The surface our binder covers runs from the target's N-terminal helix, across a short cysteine-containing loop with aspartates nearby, to a stretch bearing a tyrosine and an arginine. The target is a SUF system NifU family Fe-S cluster assembly protein from Aliikangiella, possibly just one domain of it.

Here is the target: MSLKQLYQQTIKQHSQSPIGANAQFTPTHQAEGYNPSCGDELDIYLQLEPTKSASTTQIKAIGFHSDACAICTASASMLCEHSEGKTVEELQKCVDDLSISIKNRTTLSESLCTSSPLNCLTAVSAYPSRINCALLPWQTLGRALQTAQKSTQS

And here is our starting design, a helical minibinder of 65 residues: DEELEEFMEEMLPILEELGPEAAAEFRRKMREFLEEVRNKGLSRRELEDRLFFLFLDFIREVLNN

Computed backbone of the complex, before any changes:
């Protein structure tokens, strides 16, 4: 079961045709990520817009640049696919849940279990040398989102 | 040389779930691949990415029986 999720075509497809790679738009927020263990580099950039209520903010566009291994690239692609149309709050919860699940080698929460591509990332924890590759894009997104949350607080 | 052993140790638990013959067959495929690319000057990242995709293709082939 979990083996089958890891070895579906999803990781290969995302690494070969990454969603959001080098997307062209004017970003409102960005963050850079670097994995010193393997030298993977990436930046995540996004365009935020307020929702109708103005009490929340949502992702209008998201993209990344990377000089990184195939697993990091696939993880960033899944991140971009998952992020479209989400609010900042929804994505922060996803970043937190996914980071915990990958580090602790546990399954995603019920709210994330319906997102089949993200389940492939938790299965990467079976490969200890690949854990940081899978985490880097999500940790980088988390940093970019924290900047957006600080802006709304002031 | 060292690369083969490290990669196999990481993959072995997963291969054992497929059956005892799978681990032996994948080890043979990996040796053949490493011999074929010995002189191509692949970077470490390129080699590791190719090994990982070789593994995924093998798993998919076994599961599609």
């Amino acid at each position: 079961m979990s083996l089958k999720q890891l070895y579906q075509q999803t990781i290969k497809q995302h690494s070969q045709s990454p969603i959001g790679a080098n997307a062209q738009f004017t970003p409102t927020h960005q963050a850079e990520g670097y994995n010193p263990s393997c030298g993977d580099e990436l930046d995540i950039y996004l365009q935020l817009e307020p929702t109708k209520s103005a009490s929340t903010t949502q992702i209008k566009a998201i993209g990344f640049h990377s000089d990184a291994c195939a697993i990091c690239t696939a993880s960033a692609s899944m991140l971009c696919e998952h992020s479209e149309g989400k609010t900042v709050e929804e994505l922060q919860k996803c970043v937190d849940d996914l980071s915990i699940s990958i580090k602790n080698r546990t399954t995603l929460s019920e709210s994330l279990c319906t997102s089949s591509p993200l389940n492939c990332l938790t299965a990467v924890s079976a490969y200890p040398s690949r854990i940081n590759c899978a985490l880097l894009p999500w940790q980088t997104l988390g940093r970019a989102l924290q900047t957006a949350q600080k802006s709304t607080q002031s | 040389d060292e690369e083969l052993e490290e990669f196999m140790e990481e993959m072995l638990p997963i291969l054992e779930e497929l059956g005892p013959e799978a681990a032996a067959e994948f080890r043979r495929k990996m040796r053949e691949f490493l011999e074929e690319v010995r002189n191509k000057g692949l970077s470490r990242r390129e080699l590791e990415d190719r090994l990982f995709f070789l593994f995924l293709d093998f798993i998919r082939e076994v599961l599609n029986n």

Every structure here, and every statement about binding, comes from computation rather than experiment. We compare each mutant with the parent sequence, meaning the best design up to that point.

## Mutant 1: positions 14 and 49

We begin with I14R in helix 1 and D49L in helix 3, and the mutant is predicted to bind worse. In the parent, Ile14 rests against the target's Leu3 and Tyr127, while Asp49 lies against Cys69 and hydrogen-bonds to the backbone of Ala70. Arginine puts charge at a nonpolar contact, and leucine cannot make that bond. Either could matter, but the mutant has no reliable pose to inspect.

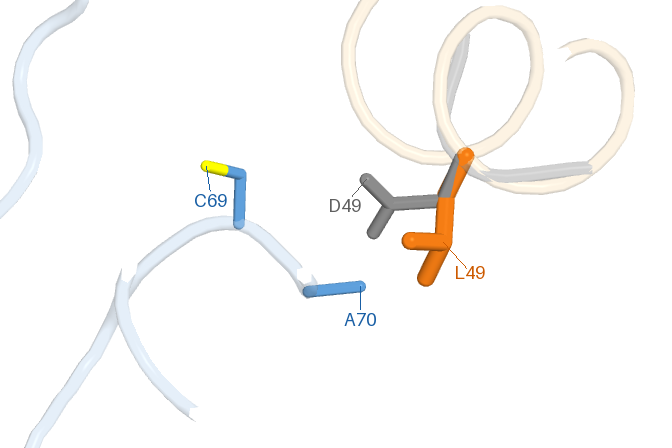
D49L overlaid on the parent's pose near Cys69 and Ala70, with the old side chain gray, the new one orange and target residues blue. These views use one predicted model apiece and draw its polar contacts as dashes; the text follows the consensus of the predictions, so the two can differ.

## Mutant 2: positions 17, 53 and 57

Together, E17G, F53I and D57N are predicted to weaken binding. Glu17, in helix 1, only grazes the target. In helix 3, Phe53 covers the target's Lys12 and Ala70, and Asp57 forms a salt bridge with that lysine. The new pose is uncertain, though losing both the ring and the charge plausibly costs something, and glycine tends to destabilize helices.

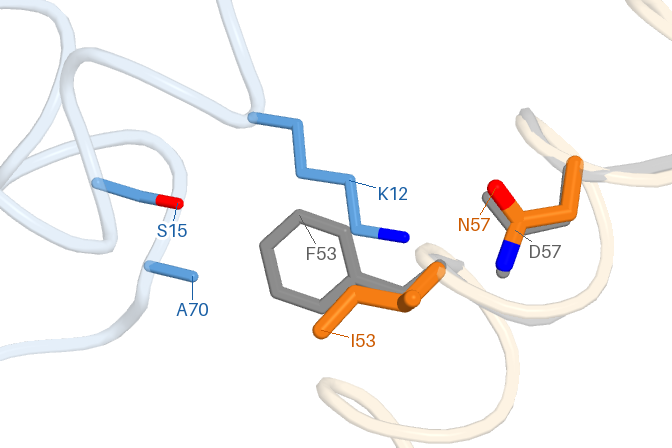
F53I and D57N overlaid on the parent's pose, with the target's Lys12, Ser15 and Ala70.

## Mutant 3: positions 10, 45 and 52

The mutant carrying E10D, R45H and F52Y is inferior by the score. The parent's Glu10 hydrogen-bonds to the target's Ser129, Arg45 pairs with Asp40 and Asp67, and Phe52 sits against Ile71 and Tyr127. These substitutions look conservative, yet they shorten two polar side chains and add a hydroxyl at a hydrophobic contact. Without a dependable pose, we cannot divide the blame.

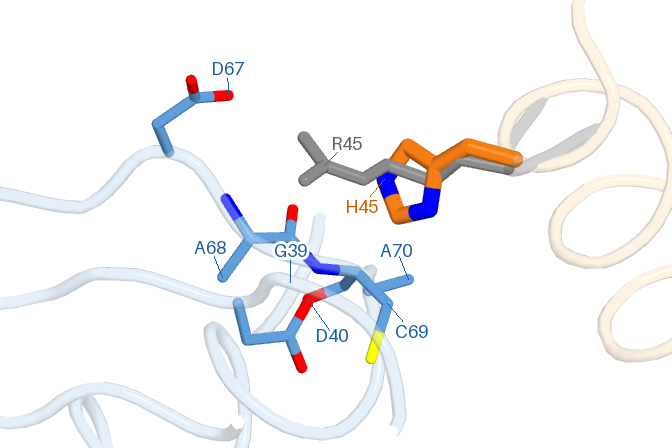
R45H superimposed on the parent's pose near the target's Asp40 and Asp67.

## Mutant 4: positions 24, 30 and 53

With A24E, M30Q and F53Y, the binder is predicted to bind more tightly. Positions 24 and 30, in helix 2, make no lasting target contact before or after. Tyr53 keeps the old ring's contacts with the target's Lys12 and Ala70, reaches Gln16 and hydrogen-bonds to Ser15. Elsewhere, the binder's Phe7 gains contact with Arg130 as Met11 leaves Tyr127. The new hydroxyl is an attractive explanation, although it is not tested alone. All three substitutions enter the parent sequence.

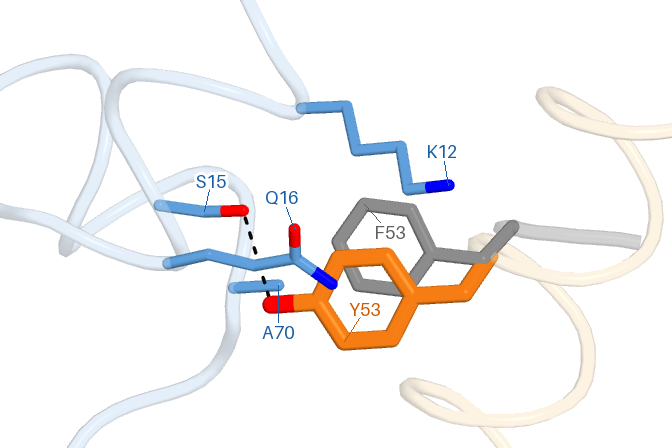
F53Y with the target's Lys12, Ser15, Gln16 and Ala70.

## Mutant 5: position 17

E17F, on its own, is predicted to diminish binding sharply. Glu17 merely brushes the target's Lys4, and the mutant cannot be placed with confidence. So light a contact does not explain the loss; perhaps this edge of helix 1 accommodates a large nonpolar ring poorly.

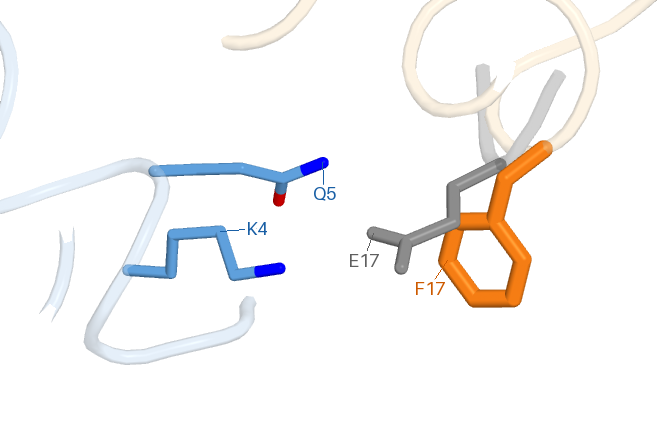
E17F laid over the parent's pose beside the target's Lys4 and Gln5.

## Mutant 6: position 14

Next comes I14V, which is predicted to strengthen binding. Ile14 touches the target's Lys4 and Tyr127, whereas valine, one carbon smaller, keeps only the tyrosine. A compact hydrophobic group may let helix 1 settle more comfortably, though the contacts alone do not show why. Val14 joins the parent sequence.

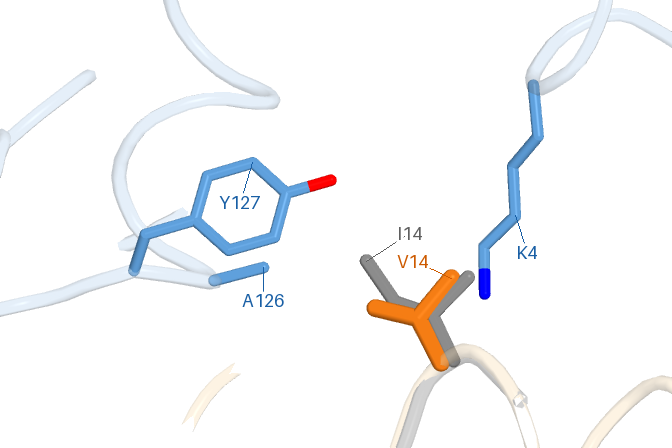
I14V among the target's Lys4, Ala126 and Tyr127.

## Mutant 7: position 60

R60E reverses a charge late in helix 3 and leaves predicted binding about the same. Arg60 hardly reaches the target's Gln9, while glutamate lies against it and forms a salt bridge with Lys12. However, the binder's Val14 loses contact with Tyr127, and Tyr53 with Lys12. Gains and losses may cancel, and we keep the parent.

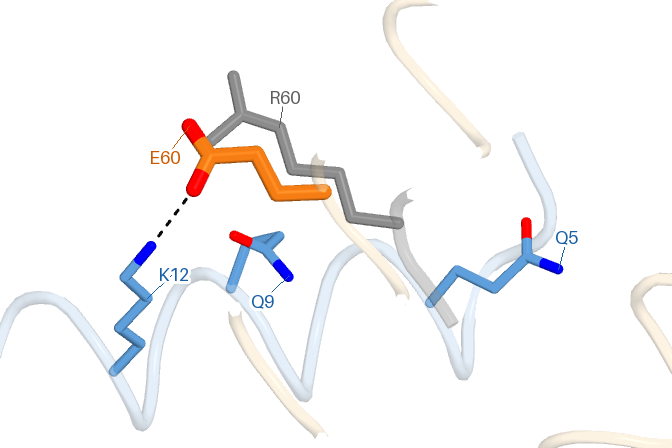
R60E near the target's Gln5, Gln9 and Lys12.

## Mutant 8: positions 7 and 45

Combine F7Y with R45H, and the design is predicted to bind far more weakly. In helix 1, Tyr7 meets the target's Tyr127 and Arg130 just as phenylalanine does. In helix 3, His45 hydrogen-bonds to Asp40 and the Cys38 backbone, but gives up arginine's salt bridges to Asp40 and Asp67. The binder's Phe52 also loses Tyr127. The likelier culprit is histidine, which is short and mostly uncharged, a poor match for paired carboxylates.

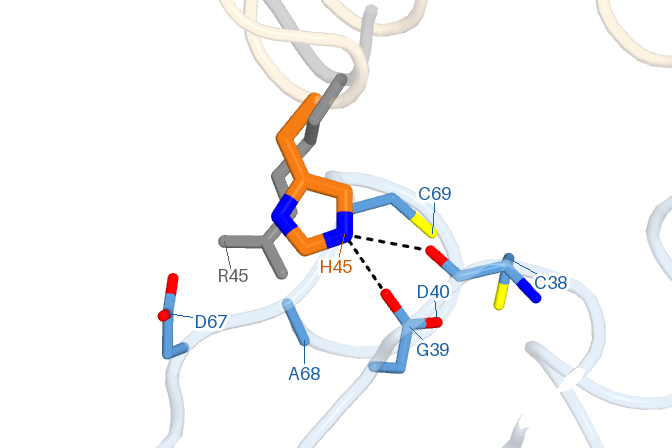
R45H with the target's Cys38, Asp40, Asp67 and Ala68.

## Mutant 9: position 10

The single substitution E10V is far inferior by the score. From helix 1, Glu10 lies along the target's Tyr127, Pro128 and Ser129, hydrogen-bonding to both the backbone and side chain of the serine. Valine can make neither bond, and no convincing pose emerges. I infer that these bonds help anchor the helix.

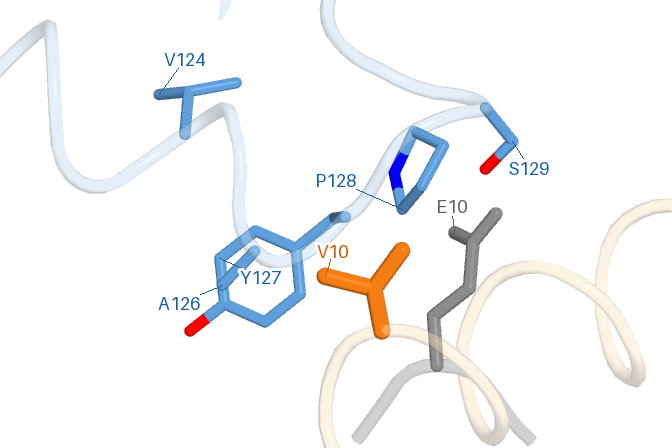
E10V overlaid on the parent's pose along the target's Tyr127, Pro128 and Ser129.

## Mutant 10: position 3

For E3Q, near the start of helix 1, predicted binding is essentially unchanged. Glutamate and glutamine both just skim the target's Ser37 and Arg130, so the charge seems dispensable here. The parent sequence stays.

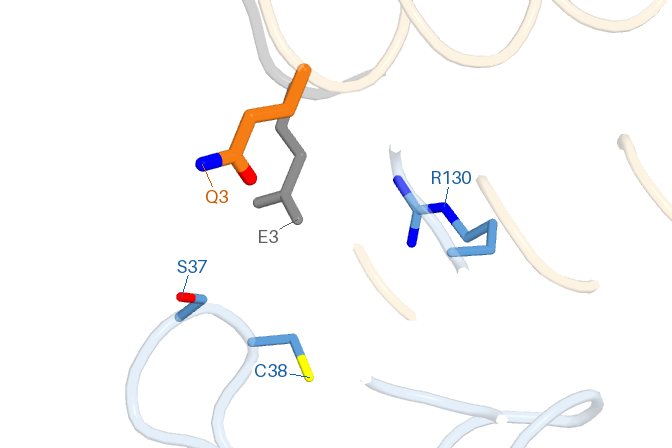
E3Q near the target's Ser37, Cys38 and Arg130.

## Mutant 11: positions 55 and 60

F55H and R60E, both in helix 3, are predicted to boost binding greatly. Phe55 leans on the target's Tyr127; histidine preserves that contact and adds a hydrogen bond to it. Glu60 now hydrogen-bonds to Gln9, which arginine only grazes. Since R60E alone makes little difference on this same parent, the gain probably comes from His55, or from the two acting together. We carry both forward.

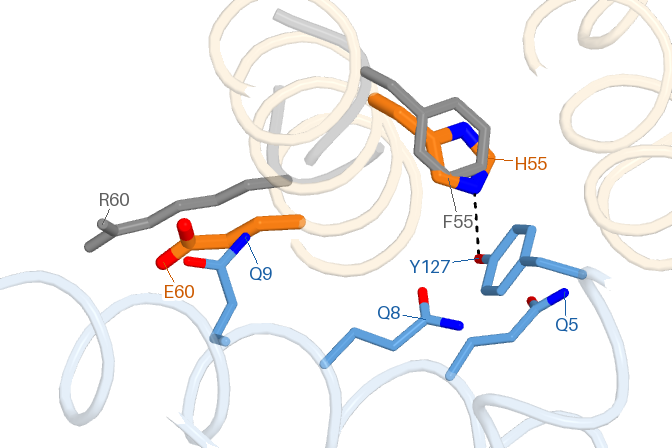
F55H and R60E with the target's Gln8, Gln9 and Tyr127.

## Mutant 12: positions 14 and 17

Back in helix 1, V14Y with E17R is predicted to bind much worse. Val14 sits against the target's Tyr127, but Tyr14 abandons it and scarcely touches Lys4. Arg17 loses glutamate's faint contact with Ser2. The binder's Met11 regains Tyr127, evidently without making up the difference. Tyrosine may be too bulky at 14, although the charge reversal could also contribute.

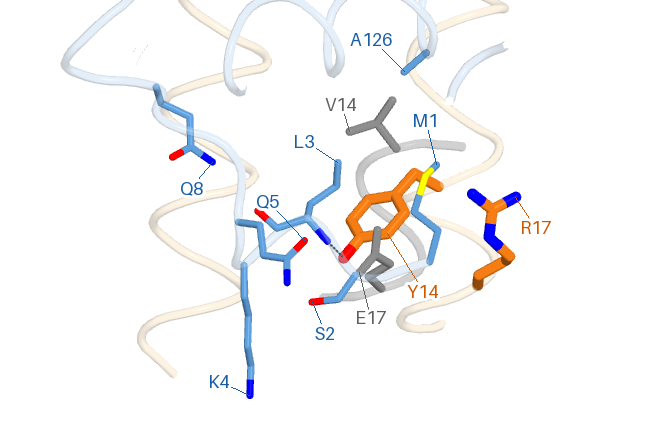
V14Y and E17R near the target's Ser2, Lys4 and Ala126.

## Mutant 13: positions 18 and 56

L18A and L56F give a mutant that is far inferior by the score. Leu18, in helix 1, has no persistent target contact in this parent, while Leu56, in helix 3, fits against the target's Gln8 and Lys12. Phenylalanine might crowd that spot, or alanine might loosen the binder's own packing. The pose is too uncertain to tell.

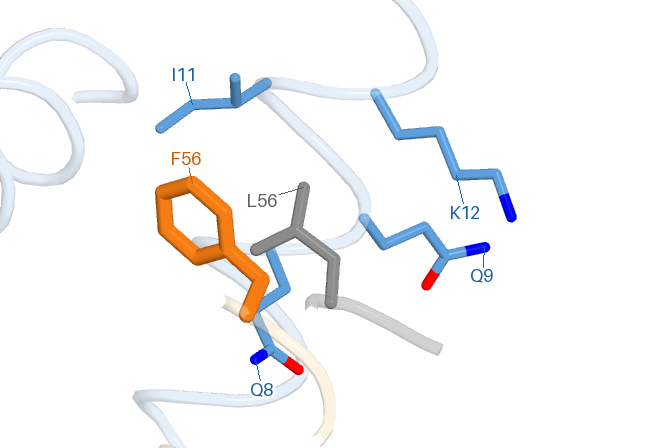
L56F beside the target's Gln8, Ile11 and Lys12.

## Mutant 14: positions 14, 45 and 49

Taken together, V14S, R45H and D49I are predicted to weaken binding substantially. Serine offers less nonpolar surface than valine to the target's Tyr127, histidine is ill suited to arginine's salt bridges with Asp40 and Asp67, and isoleucine cannot replace aspartate's bond to the Ala70 backbone. Any of these could contribute, and there is no trustworthy pose to separate them.

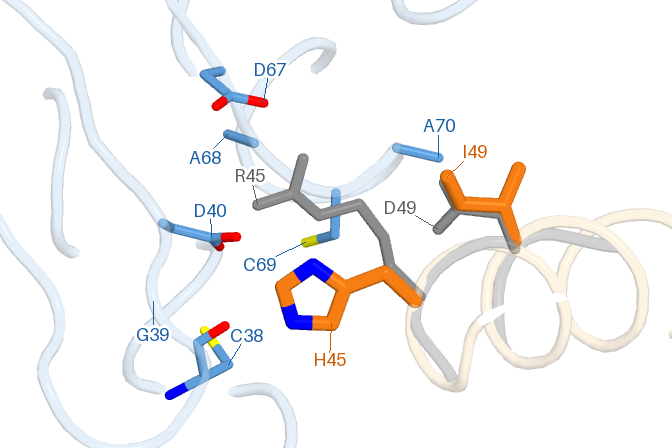
R45H and D49I superimposed on the parent's pose, with the target's Asp40, Asp67, Cys69 and Ala70.

## Mutant 15: position 22

A22Y comes out about level with the parent by the score. Neither alanine nor tyrosine at this helix 2 position keeps contact with the target, which probably explains why the added bulk matters so little. We leave it behind.

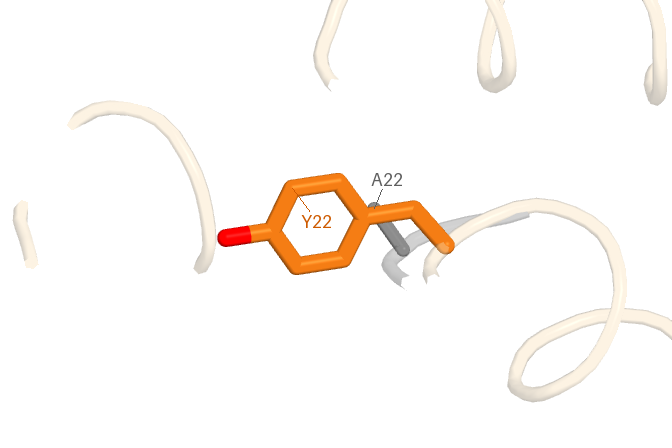
A22Y, with no target residue close enough to be drawn.

## Mutant 16: positions 49, 56 and 60

With D49F, L56D and E60N, all along helix 3, the binder is predicted to bind much more weakly. Phenylalanine cannot make Asp49's bond to the target's Ala70 backbone. Aspartate puts charge where Leu56 rests on Gln8 and Lys12, and asparagine may be too short for Glu60's bond to Gln9. These remain inferences, since the mutant's placement is unreliable.

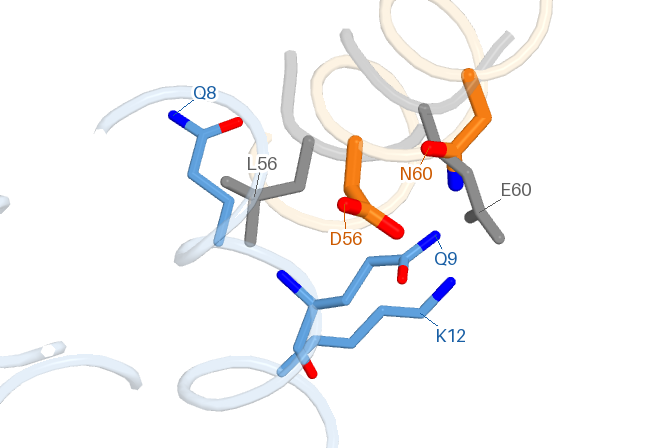
L56D and E60N with the target's Gln8, Gln9 and Lys12.

## Mutant 17: positions 5, 13 and 60

E5R, P13A and E60S together have little effect on predicted binding. Positions 5 and 13, in helix 1, stay clear of the target. Ser60 drops the hydrogen bond to the target's Gln9, while the binder's Glu6 picks up contact with Ser129. The Gln9 bond therefore looks expendable, at least in this combination. The parent is retained.

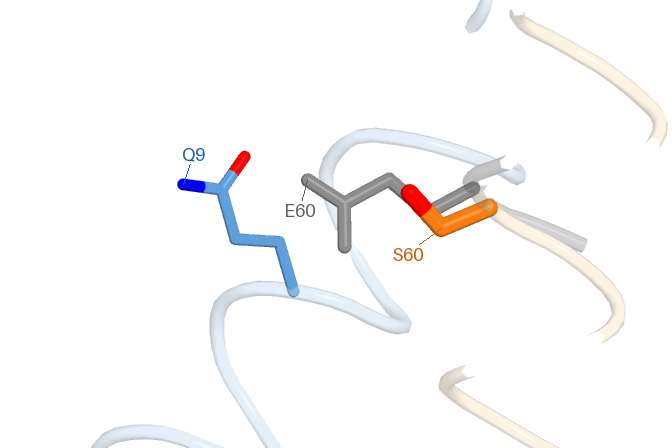
E60S and the target's Gln9.

## Mutant 18: positions 49 and 52

The helix 3 pair D49M and F52Y is predicted to diminish binding severely. Methionine cannot reproduce Asp49's hydrogen bond to the target's Ala70 backbone. Tyrosine brings a hydroxyl to where Phe52 nestles among Ile11, Ile71 and Tyr127, and burying it could be costly. No secure pose is found, and neither substitution is tested alone.

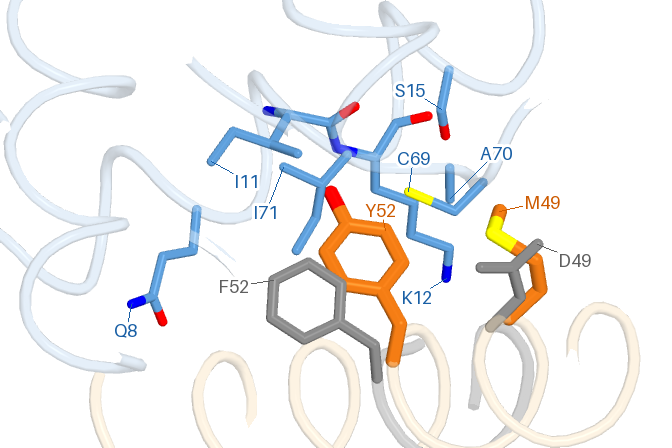
F52Y and D49M laid over the parent's pose, with the target's Ile11, Cys69, Ala70 and Ile71.

## What this target wants

The best design overall is mutant 11, which has a confidently modelled interface and is predicted to bind far better than the starting design. It carries I14V, A24E, M30Q, F53Y, F55H and R60E.

Its sequence is: DEELEEFMEEMLPVLEELGPEAAEEFRRKQREFLEEVRNKGLSRRELEDRLFYLHLDFIEEVLNN

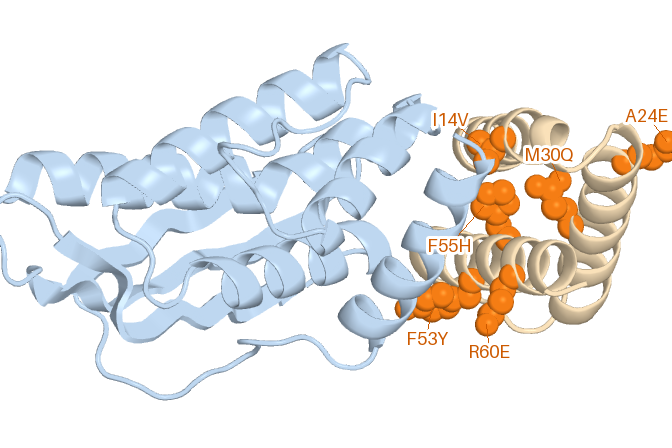
The whole final complex, with the target pale blue, the binder pale orange and side chains that differ from the start as orange spheres.

The predictions favor a binder that surrounds the target's Tyr127. Helix 1 supplies an aromatic ring at 7, a compact hydrophobic residue at 14 and a glutamate at 10 that bonds to Ser129. Helix 3 supplies Phe52, which also meets Ile11 and Ile71, and His55, which offers Tyr127 both a ring and a hydrogen bond.

Along the rest of helix 3, they favor arginine at 45 for the target's Asp40 and Asp67, aspartate at 49 for the Ala70 backbone, tyrosine at 53 for Ser15, and leucine at 56 against Gln8 and Lys12. Salt bridges from the binder's Glu48 to Arg130 and Asp57 to Lys12 complete the modelled interface. Positions 3, 5, 13, 22 and 60 appear more forgiving.

The predictions argue most directly against valine at 10 and phenylalanine at 17. They also discourage histidine at 45, hydrophobic residues at 49, tyrosine at 52 and large or polar residues at 14, though we see those only alongside other substitutions. Broadly, they favor preserving the polar anchors and adding hydrogen bonds where a ring already fits.